The target was a four-helix bundle copper-binding protein from Bacteroidota, possibly a single domain of it.

Target sequence: MKSEKTNKLEHELVKCMTACETCATLCLQEDDVKKMARCIMVLRDCSDICMLTAKFVGRSSEHAKHVMKECIEICRICAEETGKFETDHCQHCSAICKECVEACETWMQTK

Starting minibinder sequence: MSSLERARRAQEEAYARLEANPDVVVEPEYSDELFPDYGVFVLAVSDRDGFLLNVYVFVGRKN

Structure prediction before any mutation:
């Protein structure tokens, strides 16, 4: 069975994934969707990599560290991009992405 | 039908479809803490050994 550390990281990754999906959906509902185009693409990438990383970490894949490196980079970019916008959903998502990066970096250091 | 009710219904319909598959475990969730004006409905799908397979997200405005 999966360890408590693995379960906690998996939870953090799923939390970030759902926040990014939610935020992307809300960005599409904004009056000026065109200004949000890059943000939406970054959010979709972040959501996808968080899901993939959660699966790899969850099953202790030999490739988990490689995927995690990409996940950290993409989540940092997502936090930066969403942080540019003053809407509540972008600000909330930015904070969640930063927390996710911290959790992922911690996991990488304990390897 | 409100946006929130539509999202809840979408989650219920997806749950029923996924529940019919004997090879998966489906866990529904709801949260409005991260995005206060919205309800976020989630379906976490795992295999019988507990490994995550997919997560579906449905979002609805509360008012």
């Amino acid at each position: 069975m999966k360890s408590e550390k693995t379960n906690k990281l998996e939870h953090e990754l799923v939390k970030c994934m759902t926040a990014c999906e939610t935020c992307a959906t809300l960005c599409l509902q904004e009056d000026d969707v065109k200004k949000m185009a890059r943000c939406i693409m970054v959010l979709r990438d972040c959501s996808d990599i968080c899901m993939l990383t959660a699966k790899f970490v969850g099953r202790s894949s030999e490739h988990a560290k490689h995927v995690m490196k990409e996940c950290i980079e993409i989540c940092r970019i997502c936090a930066e991009e969403t942080g540019k916008f003053e809407t509540d959903h972008c600000q909330h998502c930015s904070a969640i992405c930063k927390e996710c990066v911290e959790a992922c970096e911690t996991w990488m250091q304990t390897k | 039908m409100s946006s929130l009710e539509r999202a809840r219904r979408a989650q219920e319909e997806a749950y029923a479809r996924l529940e019919a598959n004997p090879d998966v475990v489906v866990e529904p969730e709801y949260s409005d803490e991260l995005f206060p004006d919205y309800g976020v409905f989630v379906l976490a799908v795992s295999d019988r050994d507990g490994f995550l397979l997919n997560v579906y997200v449905f979002v609805g405005r509360k008012n």

Every structure and every statement about binding here comes from computation, and none from experiment.

The first step, L34Q/V57A, weakened predicted binding, so the starting design remained the current lead. Binder L34, in the second helix, had rested against target I96 and made a backbone hydrogen bond to target H92. Binder V57, in the third strand, had lain across target M17, T18 and E21. Both mutations removed nonpolar surface, a plausible cost, but the variant could not be placed reliably on the target and their effects could not be separated.

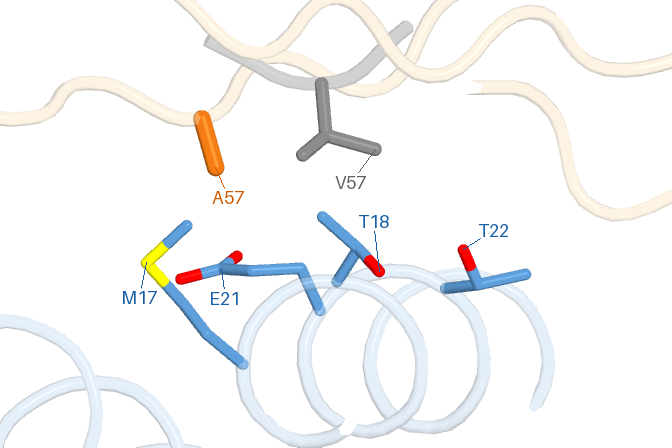
V57A near target M17, T18, E21 and T22, with the old side chain in gray, the new one in orange and target residues in blue. Dashes in these pictures mark polar contacts in a single prediction; some don't hold up in repeat predictions, and the text doesn't count them.

Predicted binding was also weaker with L34N/V57I. Asparagine put a short polar group where the binder's leucine had met target I96, while isoleucine added a carbon beside target M17, T18 and E21. The binding mode was uncertain, and either lost hydrophobic contact or crowding could have been responsible. Neither mutation was kept.

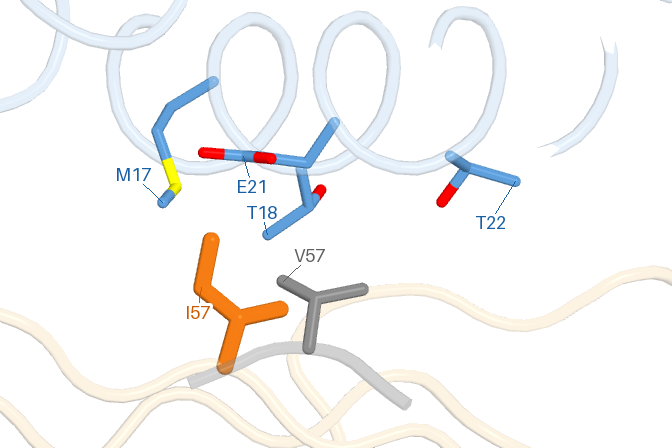
V57I overlaid on the earlier design's pose, with target M17, T18, E21 and T22.

L52F/V57A gave weaker predicted binding and was discarded. Binder L52, in the loop before the third strand, had only grazed target E10, V14, M51, A54 and K55. An aromatic ring there did not make up for any loss from shortening binder V57, and may have been a liability itself. No dependable complex emerged.

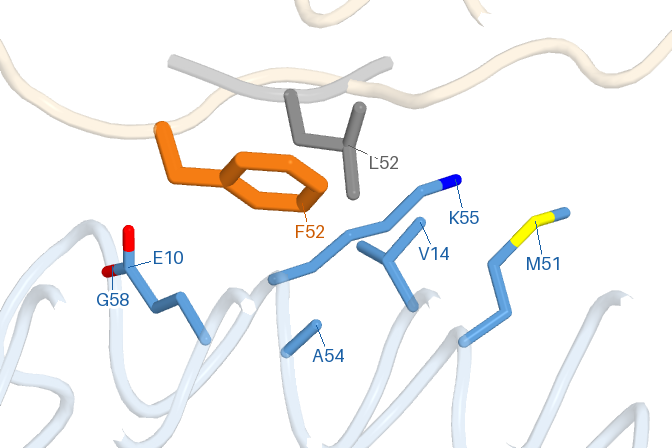
L52F among target E10, V14, M51, A54, K55 and G58.

With Y38V alone, predicted binding fell below that of the current lead, which was retained. Binder Y38 extended from the second helix to target L26. Although the variant's position was unresolved, a short, branched valine probably could not span that distance or replace the ring's broad surface.

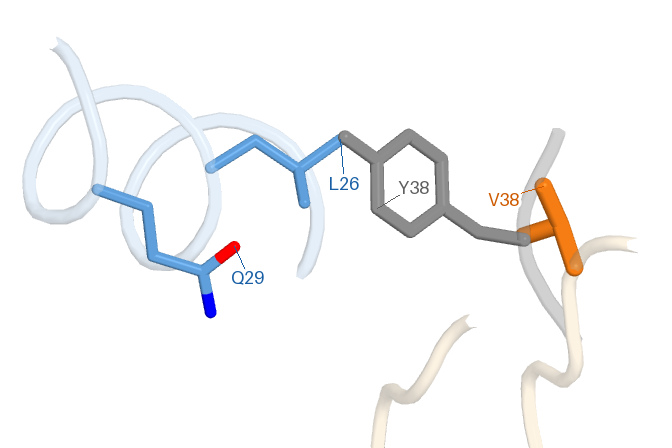
Y38V overlaid on the earlier design's pose, beside target L26 and Q29.

A44I strengthened predicted binding and became the current lead. Alanine at this position in the binder's second strand had made no consistent target contact, whereas isoleucine just reached target V14. Binder L52 also settled against target K55. The direct contact was light, so the larger hydrophobic side chain may have helped partly by supporting the nearby loop.

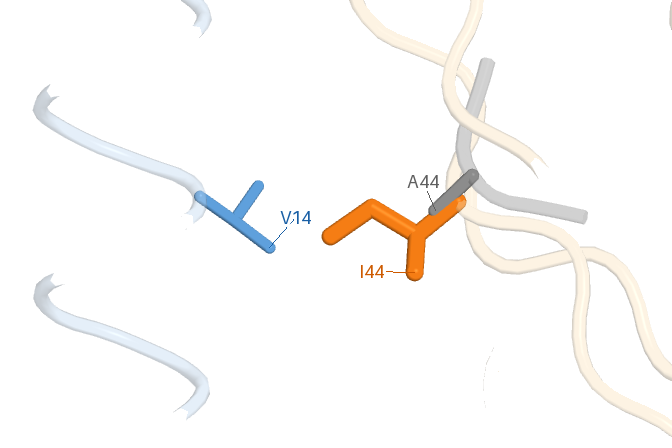
A44I next to target V14.

Predicted binding became much weaker with L34K, which was dropped. In the current lead, binder L34 lay against target K15 and I96, with its backbone hydrogen-bonded to target H92. The variant had no well-defined placement. Lysine would have brought a positive charge near target K15 and replaced a compact hydrophobic contact, consistent with the earlier setbacks when this position was made polar.

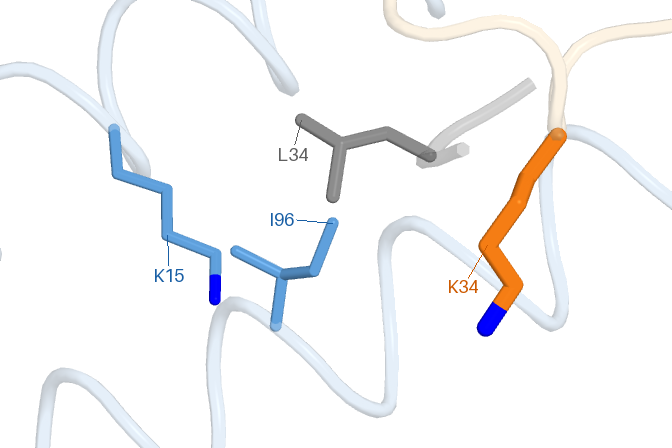
L34K overlaid on the earlier design's pose, near target K15 and I96.

F51Y left predicted binding essentially unchanged and was not adopted. Both rings at this binder loop position lay against target G58 and R59. Glycine's lack of a side chain can leave room for a flat ring on a helix surface, and the added hydroxyl appeared neither to disturb this fit nor to find a partner.

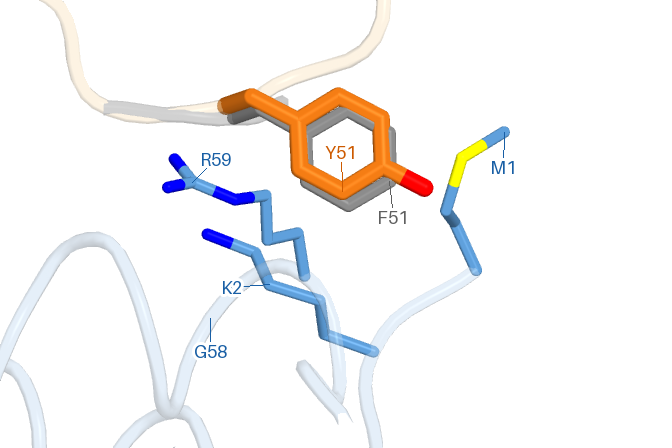
F51Y with target M1, K2, G58 and R59.

The next step, F35Y/G50W, produced much weaker predicted binding and was not carried forward. Binder F35, in the second helix, had contacted target A19, T22 and H89, and the backbone of binder G50 had formed a hydrogen bond with target K2. A hydroxyl may have fitted poorly at the first site, or tryptophan may have distorted a loop that relied on glycine's flexibility. Without a trustworthy complex, the cause remained open.

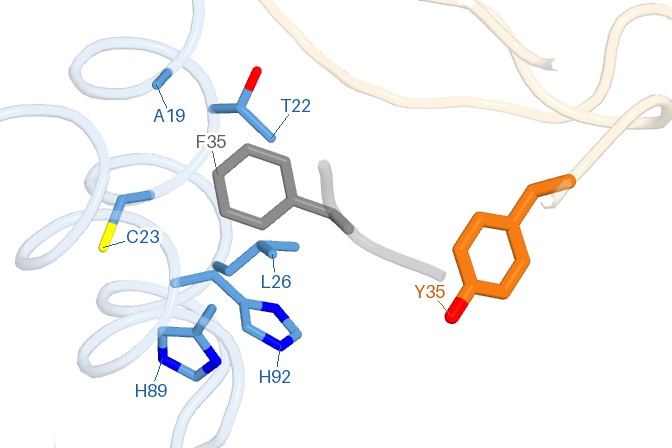
F35Y overlaid on the earlier design's pose, among target A19, T22, C23, L26, H89 and H92.

For I44K/L52W, predicted binding was far weaker, and the current lead stood. Binder I44 had been in light contact with target V14, and binder L52 had sat against target M51 and K55. The mutations brought a charge and a very large ring to this largely nonpolar patch. Either could explain why the variant found no stable placement.

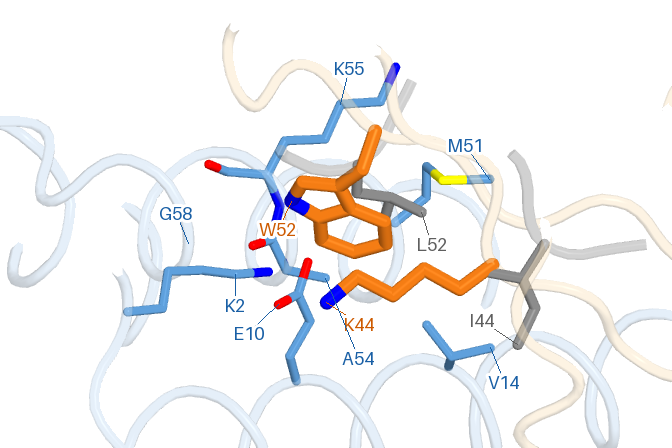
L52W and I44K overlaid on the earlier design's pose, with target K2, E10, V14, M51, A54, K55 and G58.

L52F/L53A also lowered predicted binding sharply and was set aside, its binding mode undetermined. Binder L53, in the third strand, had bonded to target K55 through its backbone, which alanine could in principle still do. Suspicion therefore fell on the ring replacing binder L52 beside target M51 and K55, although a structural role for the L53 side chain could not be excluded.

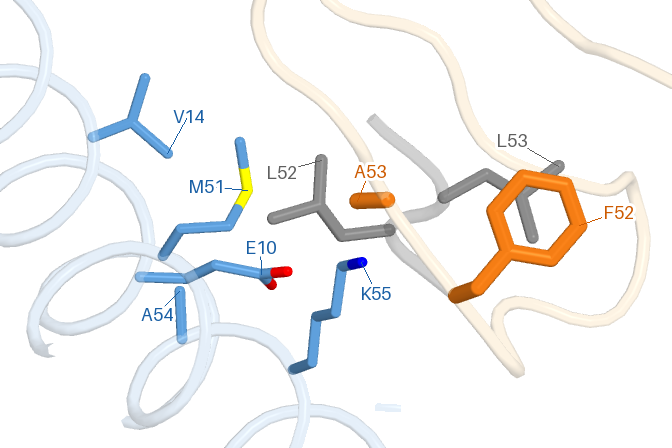
L52F and L53A overlaid on the earlier design's pose, near target E10, V14, M51, A54 and K55.

A large loss of predicted binding followed L34I/L53F, and neither mutation was retained. Isoleucine preserved hydrophobicity beside target K15 and I96, but it branches closer to the backbone and suits a helix less well than leucine. Phenylalanine added bulk where the binder's backbone bonded to target K55. The modelled complex was too uncertain to show which mattered.

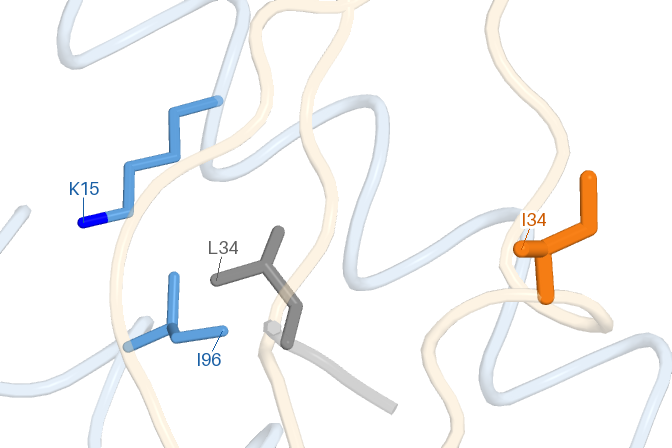
L34I overlaid on the earlier design's pose, beside target K15 and I96.

L52F/V55F was predicted to bind much more weakly than the current lead and was dropped. Binder V55, in the third strand, had fitted against target V14, M17 and M51, and binder L52 also contacted target M51. Two rings in this shared space may have held the strand away from the target, though no reliable structure confirmed this.

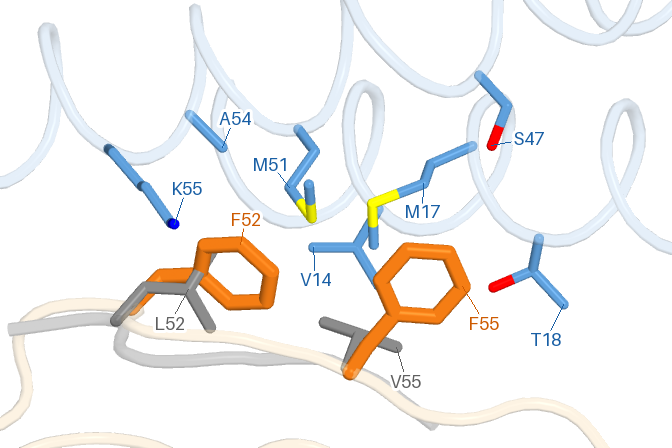
L52F and V55F with target V14, M17, T18, S47, M51, A54 and K55.

Predicted binding grew stronger with E29Y/N54D, and both mutations joined A44I in the current lead. Binder E29, in the first strand, had lacked a persistent target contact, while tyrosine brushed target T18. Binder position 54, in the third strand, only skimmed target M51 as either asparagine or aspartate. Meanwhile, binder L34 lost its hydrogen bond to target H92, and binder V55 lost contact with target V14. These changes did not readily explain the gain, and neither mutation was tested alone.

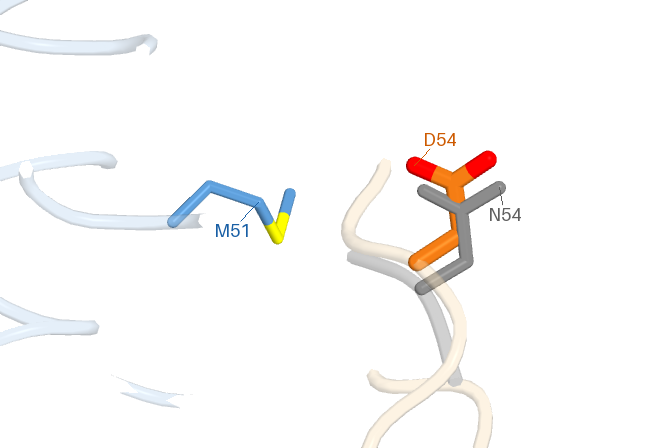
N54D beside target M51.

Y29N/L53D made predicted binding much weaker, so the current lead was unchanged. Asparagine removed the binder ring that had reached target T18. Aspartate might have paired with target K55, but it is a poor strand former and may have disturbed the binder's backbone hydrogen bond to that residue. The variant's placement was too doubtful to test either explanation.

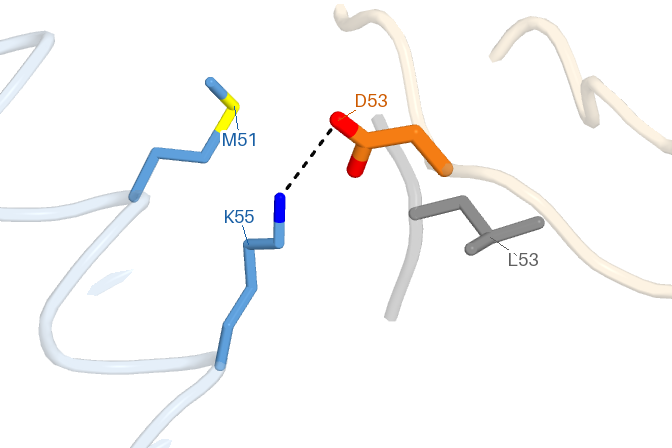
L53D near target M51 and K55.

S31D/D37A yielded stronger predicted binding and became the current lead. Binder S31, a loop residue with no lasting target contact, gave way to an aspartate that lay against target K15 and formed a salt bridge with it. Binder D37, in the second helix, had been close to the like-charged target D88, whereas alanine was neutral and lightly touched target H92.

The surrounding contacts shifted as well. Binder E33 gained a salt bridge to target K15, binder L34 moved from that lysine to target T18 and A19, and binder F35 lost its contacts with target A19 and T22. Better charge matching was the likely benefit, but it could not be assigned to one mutation.

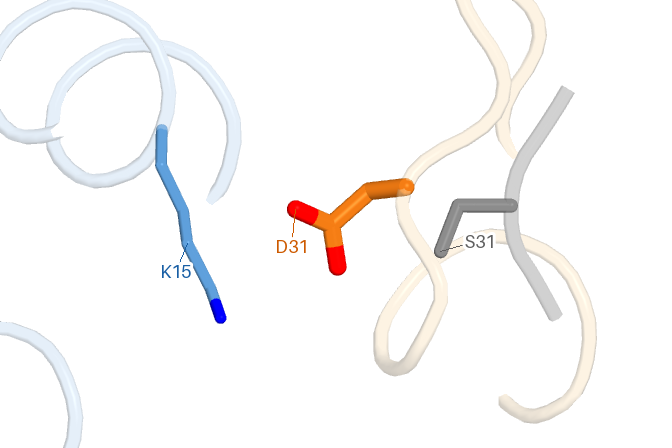
S31D beside target K15.

With L53A/V57Y, predicted binding was far weaker, and the current lead was kept. Binder A53 preserved the backbone hydrogen bond to target K55. Binder Y57 still contacted target M17, T18 and E21 and added a hydrogen bond to E21. Binder I44 and L52 gained closer contact with target V14 and A54, respectively, while binder V59 lost contact with target T25. The contacts did not account for so large a drop. The ring may have displaced the end of the strand, or the leucine may have been needed to support the fold.

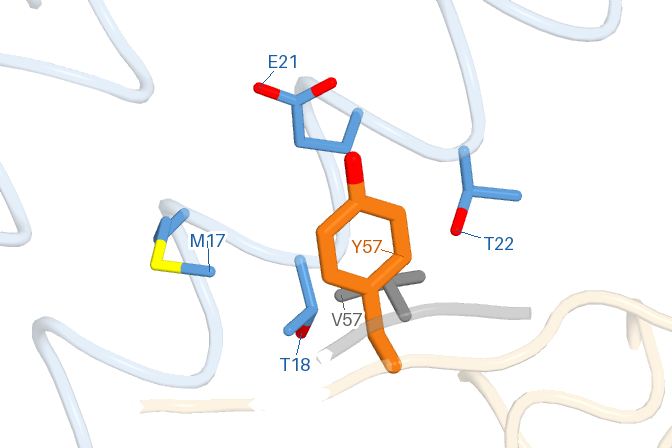
V57Y with target M17, T18, E21 and T22.

The best design overall carried E29Y/S31D/D37A/A44I/N54D. Its predicted binding was much stronger than that of the starting design, and its interface was modelled with confidence.

Final minibinder sequence: MSSLERARRAQEEAYARLEANPDVVVEPYYDDELFPAYGVFVLIVSDRDGFLLDVYVFVGRKN

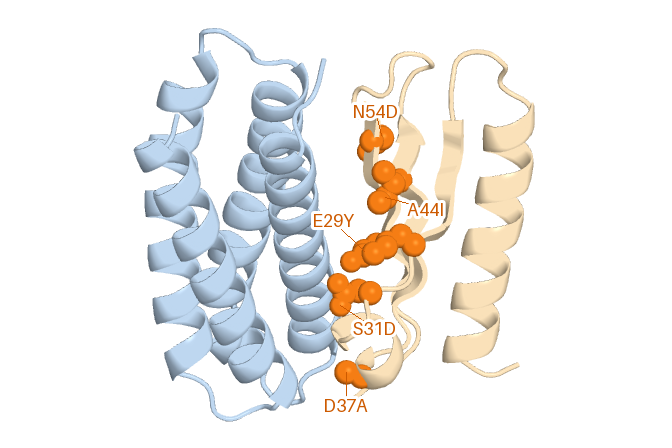
The whole final complex, with the target in pale blue, the binder in pale orange and the side chains that differ from the start as orange spheres.

For this target, the predictions favored a binder strand with compact hydrophobic side chains lying along the helices. Binder V55 covered target V14, M17 and M51, binder V57 covered target M17, T18 and E21, and binder V59 covered target T22 and T25. In the adjoining loop, leucine suited binder position 52 against target M51 and K55, and either phenylalanine or tyrosine suited position 51 over target G58 and R59. Backbone hydrogen bonds ran from binder G50 and L53 to target K2 and K55. Isoleucine was preferred to alanine at binder position 44, near target V14.

Elsewhere, the predictions favored acidic residues at binder positions 31 and 33 facing target K15, together with a neutral position 37 in place of an aspartate near target D88. Leucine at binder position 34 met target T18 and A19. Binder Y38 contacted target T22, L26, H89 and H92 and hydrogen-bonded to H92. Binder Y29, V40 and K62 added contacts with target H11, T22 and Q29, respectively.

Among single mutations, the predictions disfavored lysine at binder position 34 and valine at position 38. They also argued against aromatic rings at binder positions 52, 55 and 57 and against replacing binder L53, though those changes were only tested in pairs.